Target, the acyl carrier protein from Streptomyces: MSAQDLDPRTLDAMVKEILALRLRVAPDQLSDAFTLEDLGMDSLLLAESLTALETRFDVVIDPVRFAERLTPSLSLGALISELAAQIGAAR

Starting binder: MSRYEREFRRLFDRLRELRRRGGSREDAIRIRYVILAVFGLAEEYKRSGERDPRVLEILRRLRDLVEDILRDRGDPEILRLARRVFREVL

The two are predicted to dock like this:
């Protein structure tokens, strides 16, 4: 199994599509520099978004590792980077 | 009602609803992420330095519910994390 199926640009676009749907904005309105707080992401919306991401990518996200980073100051780019790292590790 | 009180109440109510629904596979995944969201918000609350009794009461109820769910599911790693998180914020 190759991790090439989830290159950084593809993963970025897919995450932004999922988040944009739940935030009710266009995906091109999402910048990697925006924090979860900037996006108006409350905790429940975050939980629903992570559920959708796990389902879409068919990957188990390590909850212990993620719990320390899931703060309002986490940037979208950092979230995507962490997802990419966990997908690669699951390989 | 403060932001923290509102968000923790929403998370608590959602966990109770998901537990009551009989546990589809997707709901089991959803329960896990709602629990993780509880941990993240609790860490944020701890860092804020706030000690609102109303928030602390909801956090105690969340601790009881979350730990009960995690014991039932057999998630020992997440249960250990939950115990640490709630000990540190309460």
């Amino acid at each position: 199994m190759s991790a090439q199926d989830l290159d950084p640009r593809t993963l970025d676009a897919m995450v932004k599509e999922i988040l944009a749907l739940r935030l009710r904005v266009a995906p091109d309105q999402l910048s990697d520099a925006f924090t979860l707080e900037d996006l108006g992401m409350d905790s429940l919306l975050l939980a629903e978004s992570l559920t959708a991401l796990e389902t879409r990518f068919d990957v188990v996200i390590d909850p212990v590792r993620f719990a320390e980073r899931l703060t309002p100051s986490l940037s979208l780019g950092a979230l995507i980077s962490e997802l990419a790292a966990q997908i690669g590790a699951a390989r | 009602m403060s932001r923290y009180e509102r968000e923790f109440r929403r998370l608590f109510d959602r966990l109770r609803e998901l537990r009551r629904r009989g546990g589809s596979r997707e709901d089991a995944i959803r329960i896990r992420y709602v629990i993780l969201a509880v941990f993240g918000l609790a860490e944020e609350y701890k860092r804020s330095g706030e000690r609102d009794p109303r928030v602390l009461e909801i956090l105690r109820r969340l601790r009881d519910l979350v730990e009960d769910i995690l014991r039932d599911r057999g998630d020992p790693e997440i249960l250990r994390l939950a115990r640490r998180v709630f000990r540190e914020v309460l």

All structures and binding effects here are computational predictions, not experimental measurements.

## Candidate 1: R14A

Arg14, on the binder's first helix, rests against the target's Leu44 and forms a salt bridge with its Glu48. What happens when alanine takes its place?

Result: Predicted binding is improved, and this candidate becomes the parent, the design on which further replacements are made. Ala14 keeps the Leu44 contact and loses the salt bridge. A small nonpolar group may suit the leucine better than a long, charged one.

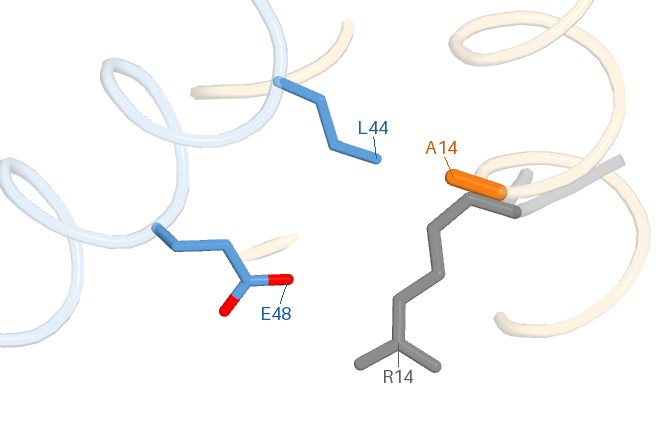
R14A beside target Leu44 and Glu48, with the old side chain gray, the new one orange and target residues blue. Dashes in these pictures mark polar contacts in a single prediction; the text goes by what most predictions agree on, which may be fewer bonds.

## Candidate 2: Y33H + A37N

On the binder's second helix, Tyr33 contacts target Ala47, Leu50, Thr51, Glu54 and Ile61 and hydrogen-bonds to Glu54, while Ala37 meets target Ser43. How do histidine and asparagine fare here?

Result: The candidate comes out far behind in the prediction, with no reliable placement on the target. Both replacements probably bring too much polarity to a largely nonpolar surface, though their effects cannot be separated.

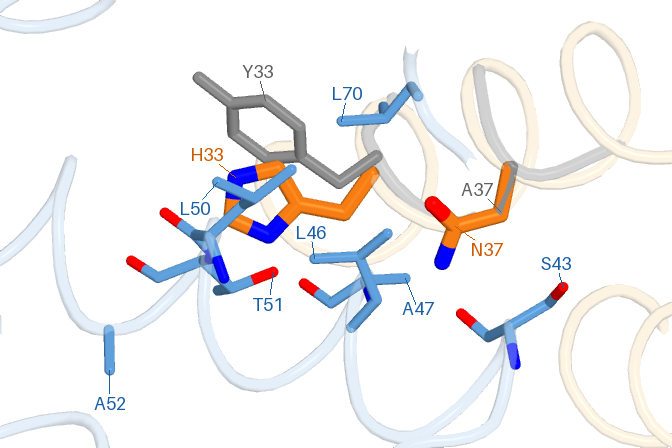
Y33H + A37N laid onto the parent's pose, with target residues including Ser43, Ala47 and Leu50.

## Candidate 3: D72R

Asp72, on the binder's third helix, has no steady contact with the target. Does reversing its charge matter?

Result: Predicted binding is essentially unchanged, so the parent stays. Arg72 also lies outside the interface, which probably explains the indifference. Elsewhere, binder Leu36 gains a contact with target Ala67, without evident benefit.

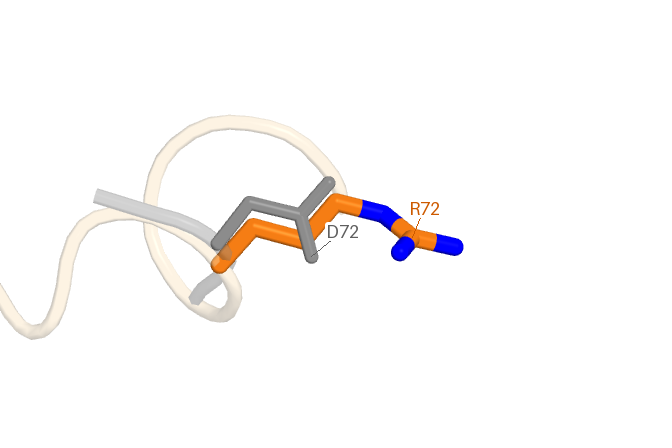
D72R, with no target residue near enough to be drawn.

## Candidate 4: I29N + Y33I

Binder Ile29 lies against target Thr51 and Glu54, one helical turn from Tyr33 and its broad contact patch. What follows when the first becomes asparagine and the second isoleucine?

Result: Predicted affinity decreases sharply, and no dependable bound arrangement emerges. Isoleucine lacks tyrosine's reach and hydroxyl, while asparagine removes nonpolar surface at position 29. Either loss could be responsible.

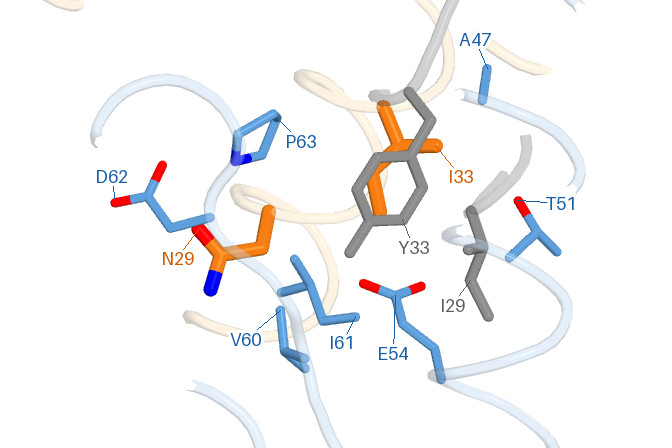
I29N + Y33I near target Ala47, Thr51, Glu54 and Ile61.

## Candidate 5: A37V + V38A

On the binder's second helix, Ala37 touches target Ser43, and Val38 makes no lasting target contact. What if these neighbours trade side chains?

Result: The candidate comes out ahead in the prediction and becomes the parent. Val37 keeps Ser43 and also reaches target Leu46, Ala47 and Leu70, while Ala38 stays off the interface. Valine plausibly fills a nonpolar hollow more fully, although neither replacement is tested alone.

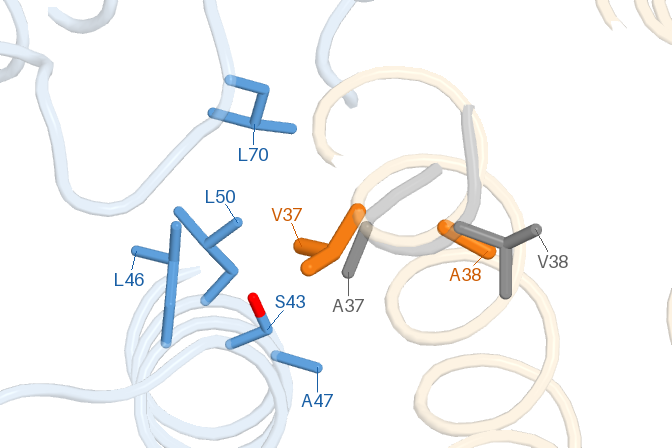
A37V + V38A with target Ser43, Leu46, Ala47, Leu50 and Leu70.

## Candidate 6: E7D + L11A + L36N

Binder Glu7 hydrogen-bonds to the side chain and backbone of target Ser43. Binder Leu11 sits against target Ser43 and Leu44, and binder Leu36 against target Pro63. What comes of shortening the first two and making the third polar?

Result: Predicted binding is greatly reduced, and the binder's position becomes uncertain. Aspartate may fall short of Ser43, and losing the leucines probably weakens nonpolar packing, but the share of each is unknown.

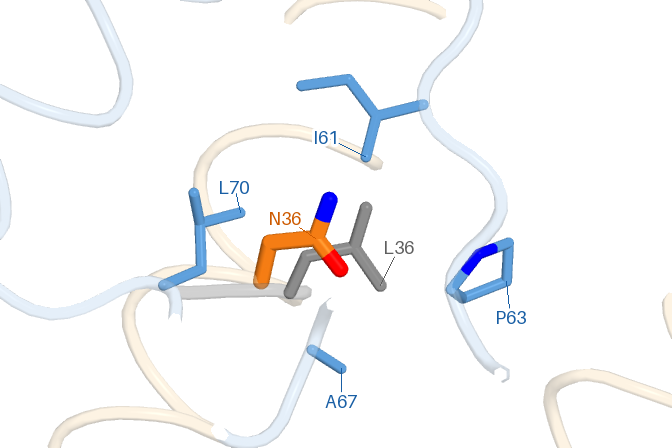
L36N laid onto the parent's pose, near target Ile61, Pro63, Ala67 and Leu70.

## Candidate 7: I29H + R32W

Binder Ile29 contacts target Thr51 and Glu54, and binder Arg32 forms a salt bridge with that same glutamate. How does the design respond to rings at both positions?

Result: It falls far behind the parent in the prediction and yields no trustworthy complex. Tryptophan cannot supply arginine's positive charge, and histidine may fit poorly in the space isoleucine occupies.

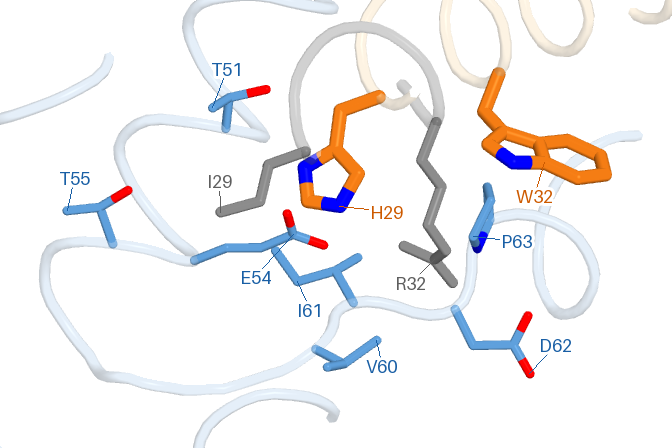
I29H + R32W with target residues including Thr51, Glu54 and Thr55.

## Candidate 8: L11Y + L36K

The binder's Leu11 covers target Ser43 and Leu44, and its Leu36 meets target Pro63. What do tyrosine and lysine do in their places?

Result: There is a large decrease in predicted affinity, with no settled binding geometry. Tyrosine may crowd the first site, and lysine would put a charge beside a nonpolar proline ring. Either or both could matter.

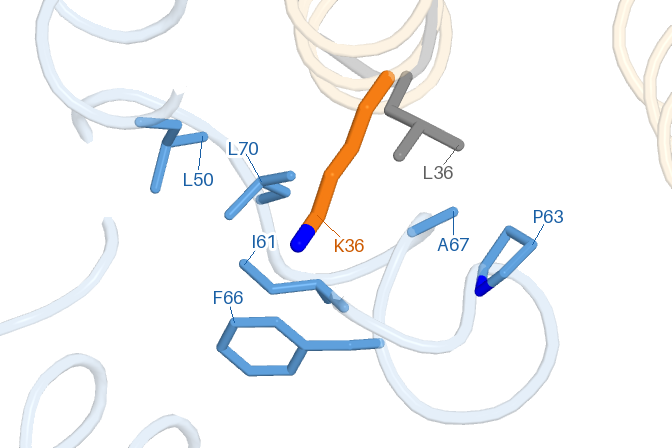
L36K laid onto the parent's pose, with target residues including Pro63, Phe66 and Ala67.

## Candidate 9: E26H + I29H + V37W

Along the binder's second helix, Glu26 grazes target Thr51 and Thr55, Ile29 meets target Thr51 and Glu54, and Val37 sits among target Ser43, Leu46, Ala47 and Leu70. What is the effect of two histidines and a tryptophan?

Result: Predicted binding is strongly reduced, and the complex is too uncertain for contacts to be read. Tryptophan is probably too large for valine's site. I29H also appears in candidate 7, making it another suspect.

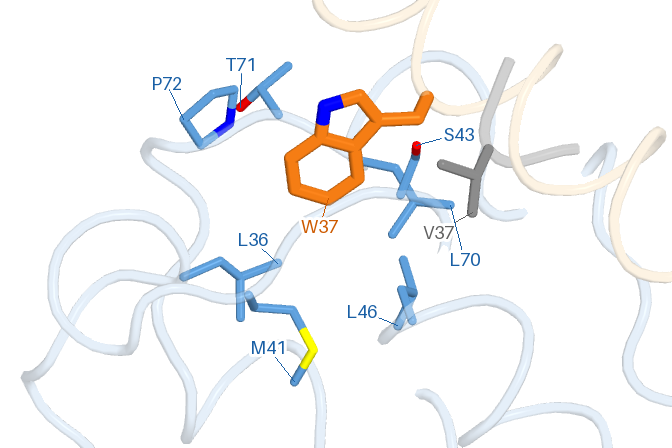
V37W among target residues including Ser43, Leu46 and Leu70.

## Candidate 10: Y33F + E43R

Besides its ring contacts, binder Tyr33 hydrogen-bonds to target Glu54 and the backbone of target Val59 and Ile61. Binder Glu43 lies against the like-charged target Glu68. What happens when the hydroxyl goes and position 43 turns positive?

Result: The candidate comes out behind in the prediction. Phe33 keeps the ring contacts but loses the hydrogen bonds, and Arg43 bonds to the backbone of target Ala67. Binder Arg30 and Glu44 gain contacts with target Glu48 and Pro72, respectively. The missing hydroxyl may outweigh these additions.

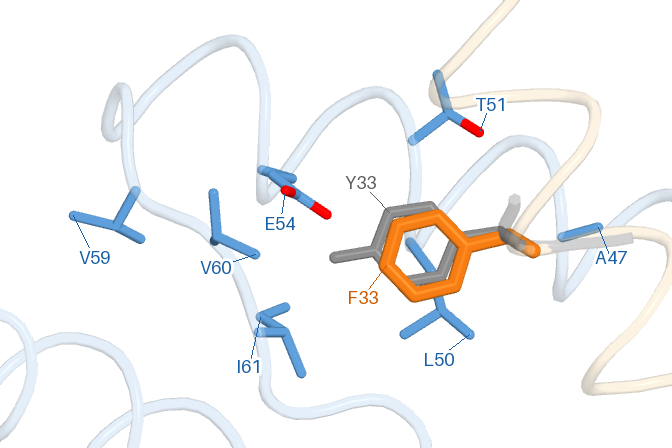
Y33F with target residues including Glu54, Val59 and Ile61.

## Candidate 11: V37K

Binder Val37 is surrounded by target Ser43, Leu46, Ala47 and Leu70. How does lysine, longer and positively charged, compare?

Result: Predicted affinity decreases steeply. The binder adopts a different pose, in which Lys37 touches target Ala47 and forms a salt bridge with target Glu54. The leucine-lined hollow probably cannot accommodate a charge, and the new ion pair does not appear to compensate.

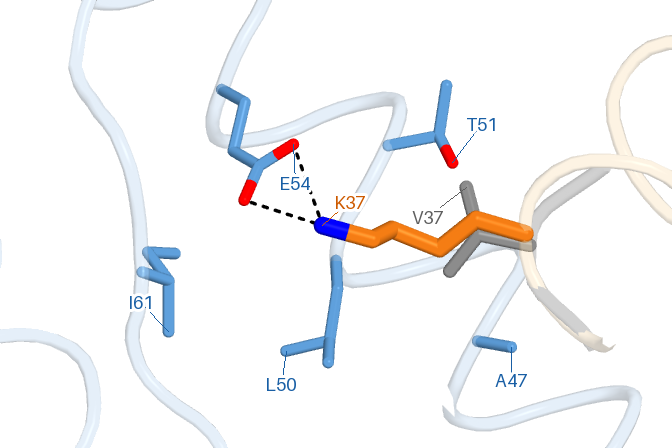
V37K with the parent laid onto the new pose, near target Ala47, Leu50 and Glu54.

## Candidate 12: V34I + E44Q

On the binder's second helix, Val34 contacts target Ala47, and Glu44 only brushes target Thr71 and Ser73. What do an extra carbon at one site and a neutral amide at the other bring?

Result: Predicted affinity increases, and both replacements are carried forward. Ile34 reaches target Leu44 as well as Ala47, and Gln44 hydrogen-bonds to the backbone of target Ala67 and Leu70. Fuller packing could help, as could an amide that, unlike a carboxylate, donates hydrogen bonds.

Elsewhere, binder Arg3, Glu7 and Tyr33 gain contacts with target Pro72, Asp42 and Pro63, respectively. Binder Arg25 loses its salt bridge with target Asp58, and binder Ile78 leaves Pro63.

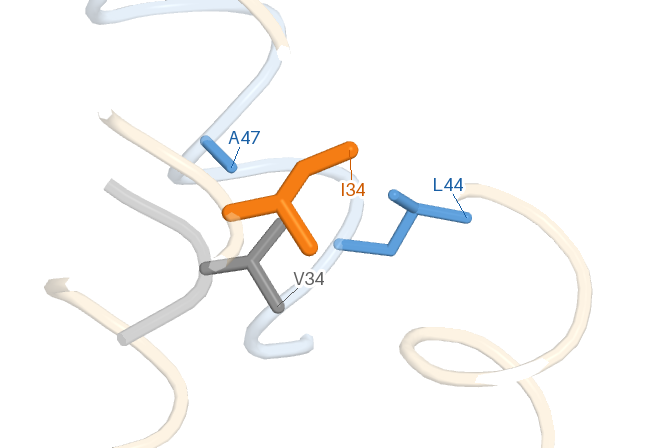
V34I beside target Leu44 and Ala47.

## Candidate 13: Y33F

Binder Tyr33 now contacts target Ala47, Leu50, Thr51, Glu54, Ile61 and Pro63, with hydrogen bonds to Glu54 and the Ile61 backbone. What does removing only its hydroxyl do?

Result: Predicted binding is greatly reduced. Phe33 touches the same residues without the hydrogen bonds, and binder Arg3 loses target Pro72. Because this replacement stands alone, it points to the hydroxyl as an anchor and supports the reading of candidate 10.

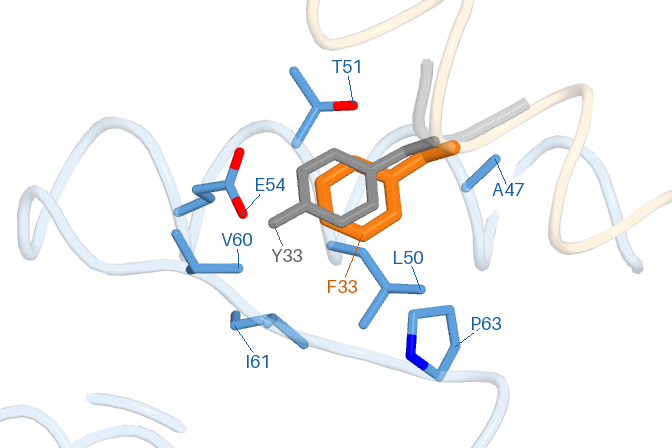
Y33F with target residues including Leu50, Glu54, Ile61 and Pro63.

## Candidate 14: R10L + I29Y

Binder Arg10 forms a salt bridge with target Asp42 and leans on target Leu44, while binder Ile29 meets target Thr51 and Glu54. How do leucine and tyrosine perform here?

Result: This pair comes out far behind in the prediction. Leu10 touches Asp42 without balancing its charge, and Tyr29 keeps Glu54 but loses Thr51. A nonpolar group against an acid, an ill-fitting ring, or both may account for the drop.

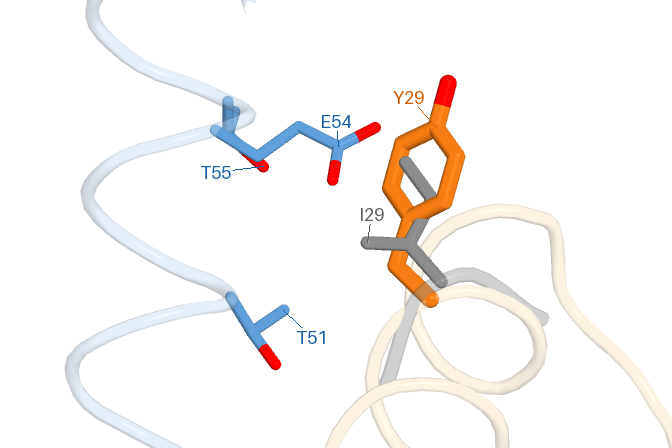
I29Y near target Thr51, Glu54 and Thr55.

## Candidate 15: R60S + D72R + I78R

Arg60 and Asp72 on the binder's third helix, and Ile78 on its fourth, have no persistent target contacts in the parent. Does replacing all three make a difference?

Result: Predicted binding is improved, and this candidate becomes the parent. None of the new residues steadily touches the target either, so the contacts do not explain the gain.

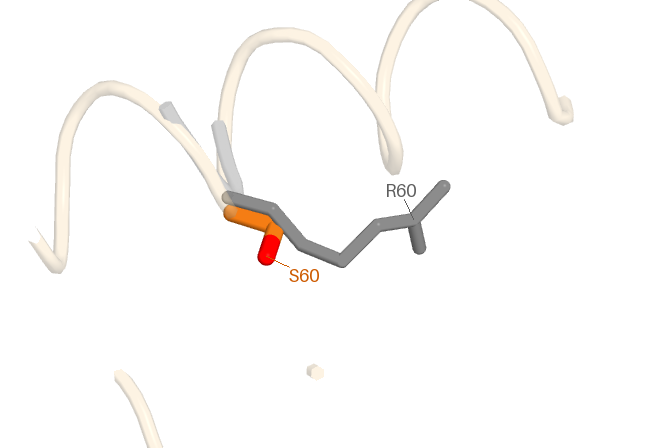
R60S, with no target residue close enough to appear.

## Candidate 16: L11R

Leu11, on the binder's first helix, lies against target Ser43 and Leu44. What happens with arginine as the only replacement?

Result: Predicted affinity decreases sharply, and the binder can no longer be placed reliably. A long, charged side chain probably disrupts a close nonpolar fit. Candidates 6 and 8 are consistent with a preference for leucine here.

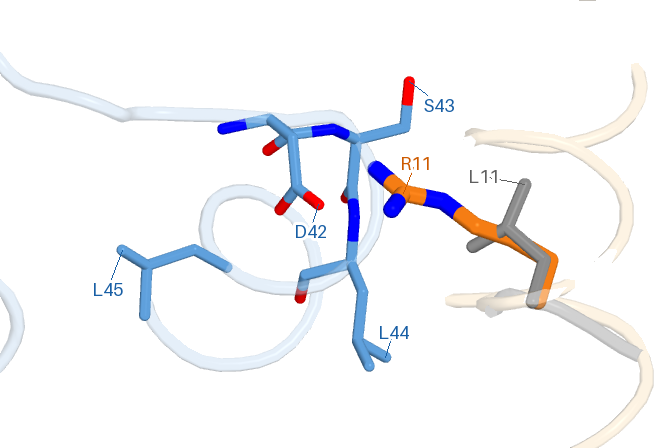
L11R laid onto the parent's pose, beside target Asp42, Ser43, Leu44 and Leu45.

## Candidate 17: R10T

Binder Arg10 pairs with the charge of target Asp42 and contacts target Leu44. How does the small, polar threonine compare?

Result: The candidate comes out about level in the prediction, and the parent is kept. Thr10 retains Leu44 but loses the salt bridge, while binder Arg47 gains one with target Glu68. The Asp42 pairing may be dispensable, or the new one may offset its loss.

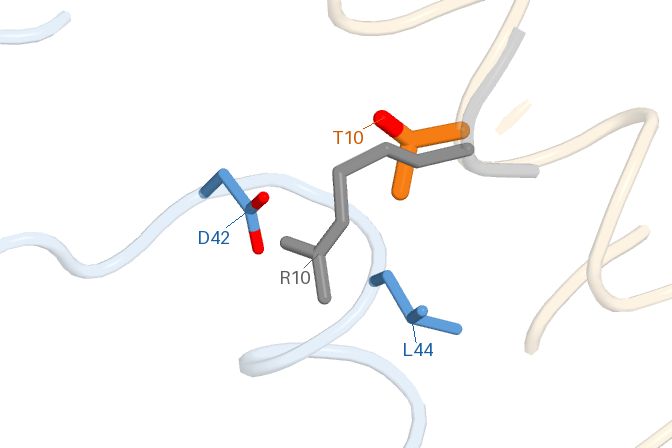
R10T beside target Asp42 and Leu44.

## The final design

Candidate 15 is the best overall and comes out far ahead of the start in the prediction. It carries R14A + V34I + A37V + V38A + E44Q + R60S + D72R + I78R, and its interface is modelled with confidence.

Final binder: MSRYEREFRRLFDALRELRRRGGSREDAIRIRYIILVAFGLAEQYKRSGERDPRVLEILSRLRDLVEDILRRRGDPERLRLARRVFREVL

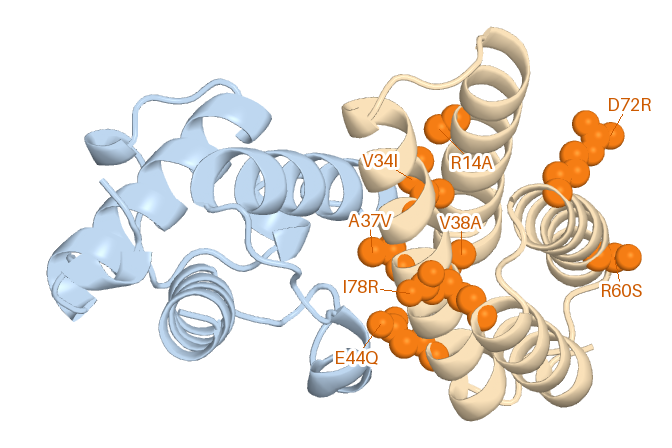
The whole final complex, with the target pale blue, the binder pale orange and side chains that differ from the start as orange spheres.

## What this target wants

The predictions favor an interface centred on the binder's second helix. Tyrosine at position 33 lays its ring across target Ala47, Leu50, Thr51 and Pro63 and hydrogen-bonds to target Glu54 and the Ile61 backbone. Around it, medium-sized aliphatic side chains are favored: binder Ile29 against target Thr51, Ile34 against target Leu44, Leu36 against target Pro63, and Val37 beside target Leu46 and Ala47. Binder Arg30 and Arg32 complement target Glu48 and Glu54, and binder Gln44 bonds to the target backbone at Leu70. Several of these preferences rest on combined replacements, and Arg30 is never varied.

On the binder's first helix, the predictions favor Leu11 and a small Ala14 against target Leu44, with Glu7 retained as a hydrogen-bond partner for target Ser43. Position 10 accepts arginine or threonine.

They disfavor removing the Tyr33 hydroxyl or placing a long, positive side chain at binder position 11 or 37. Combinations that put polar or aromatic residues at 29, polar or charged ones at 36, or tryptophan at 32 or 37 also fall far behind. Overall, close nonpolar fit and well-placed hydrogen bonds appear to be better guides to predicted binding than the gain or loss of a salt bridge.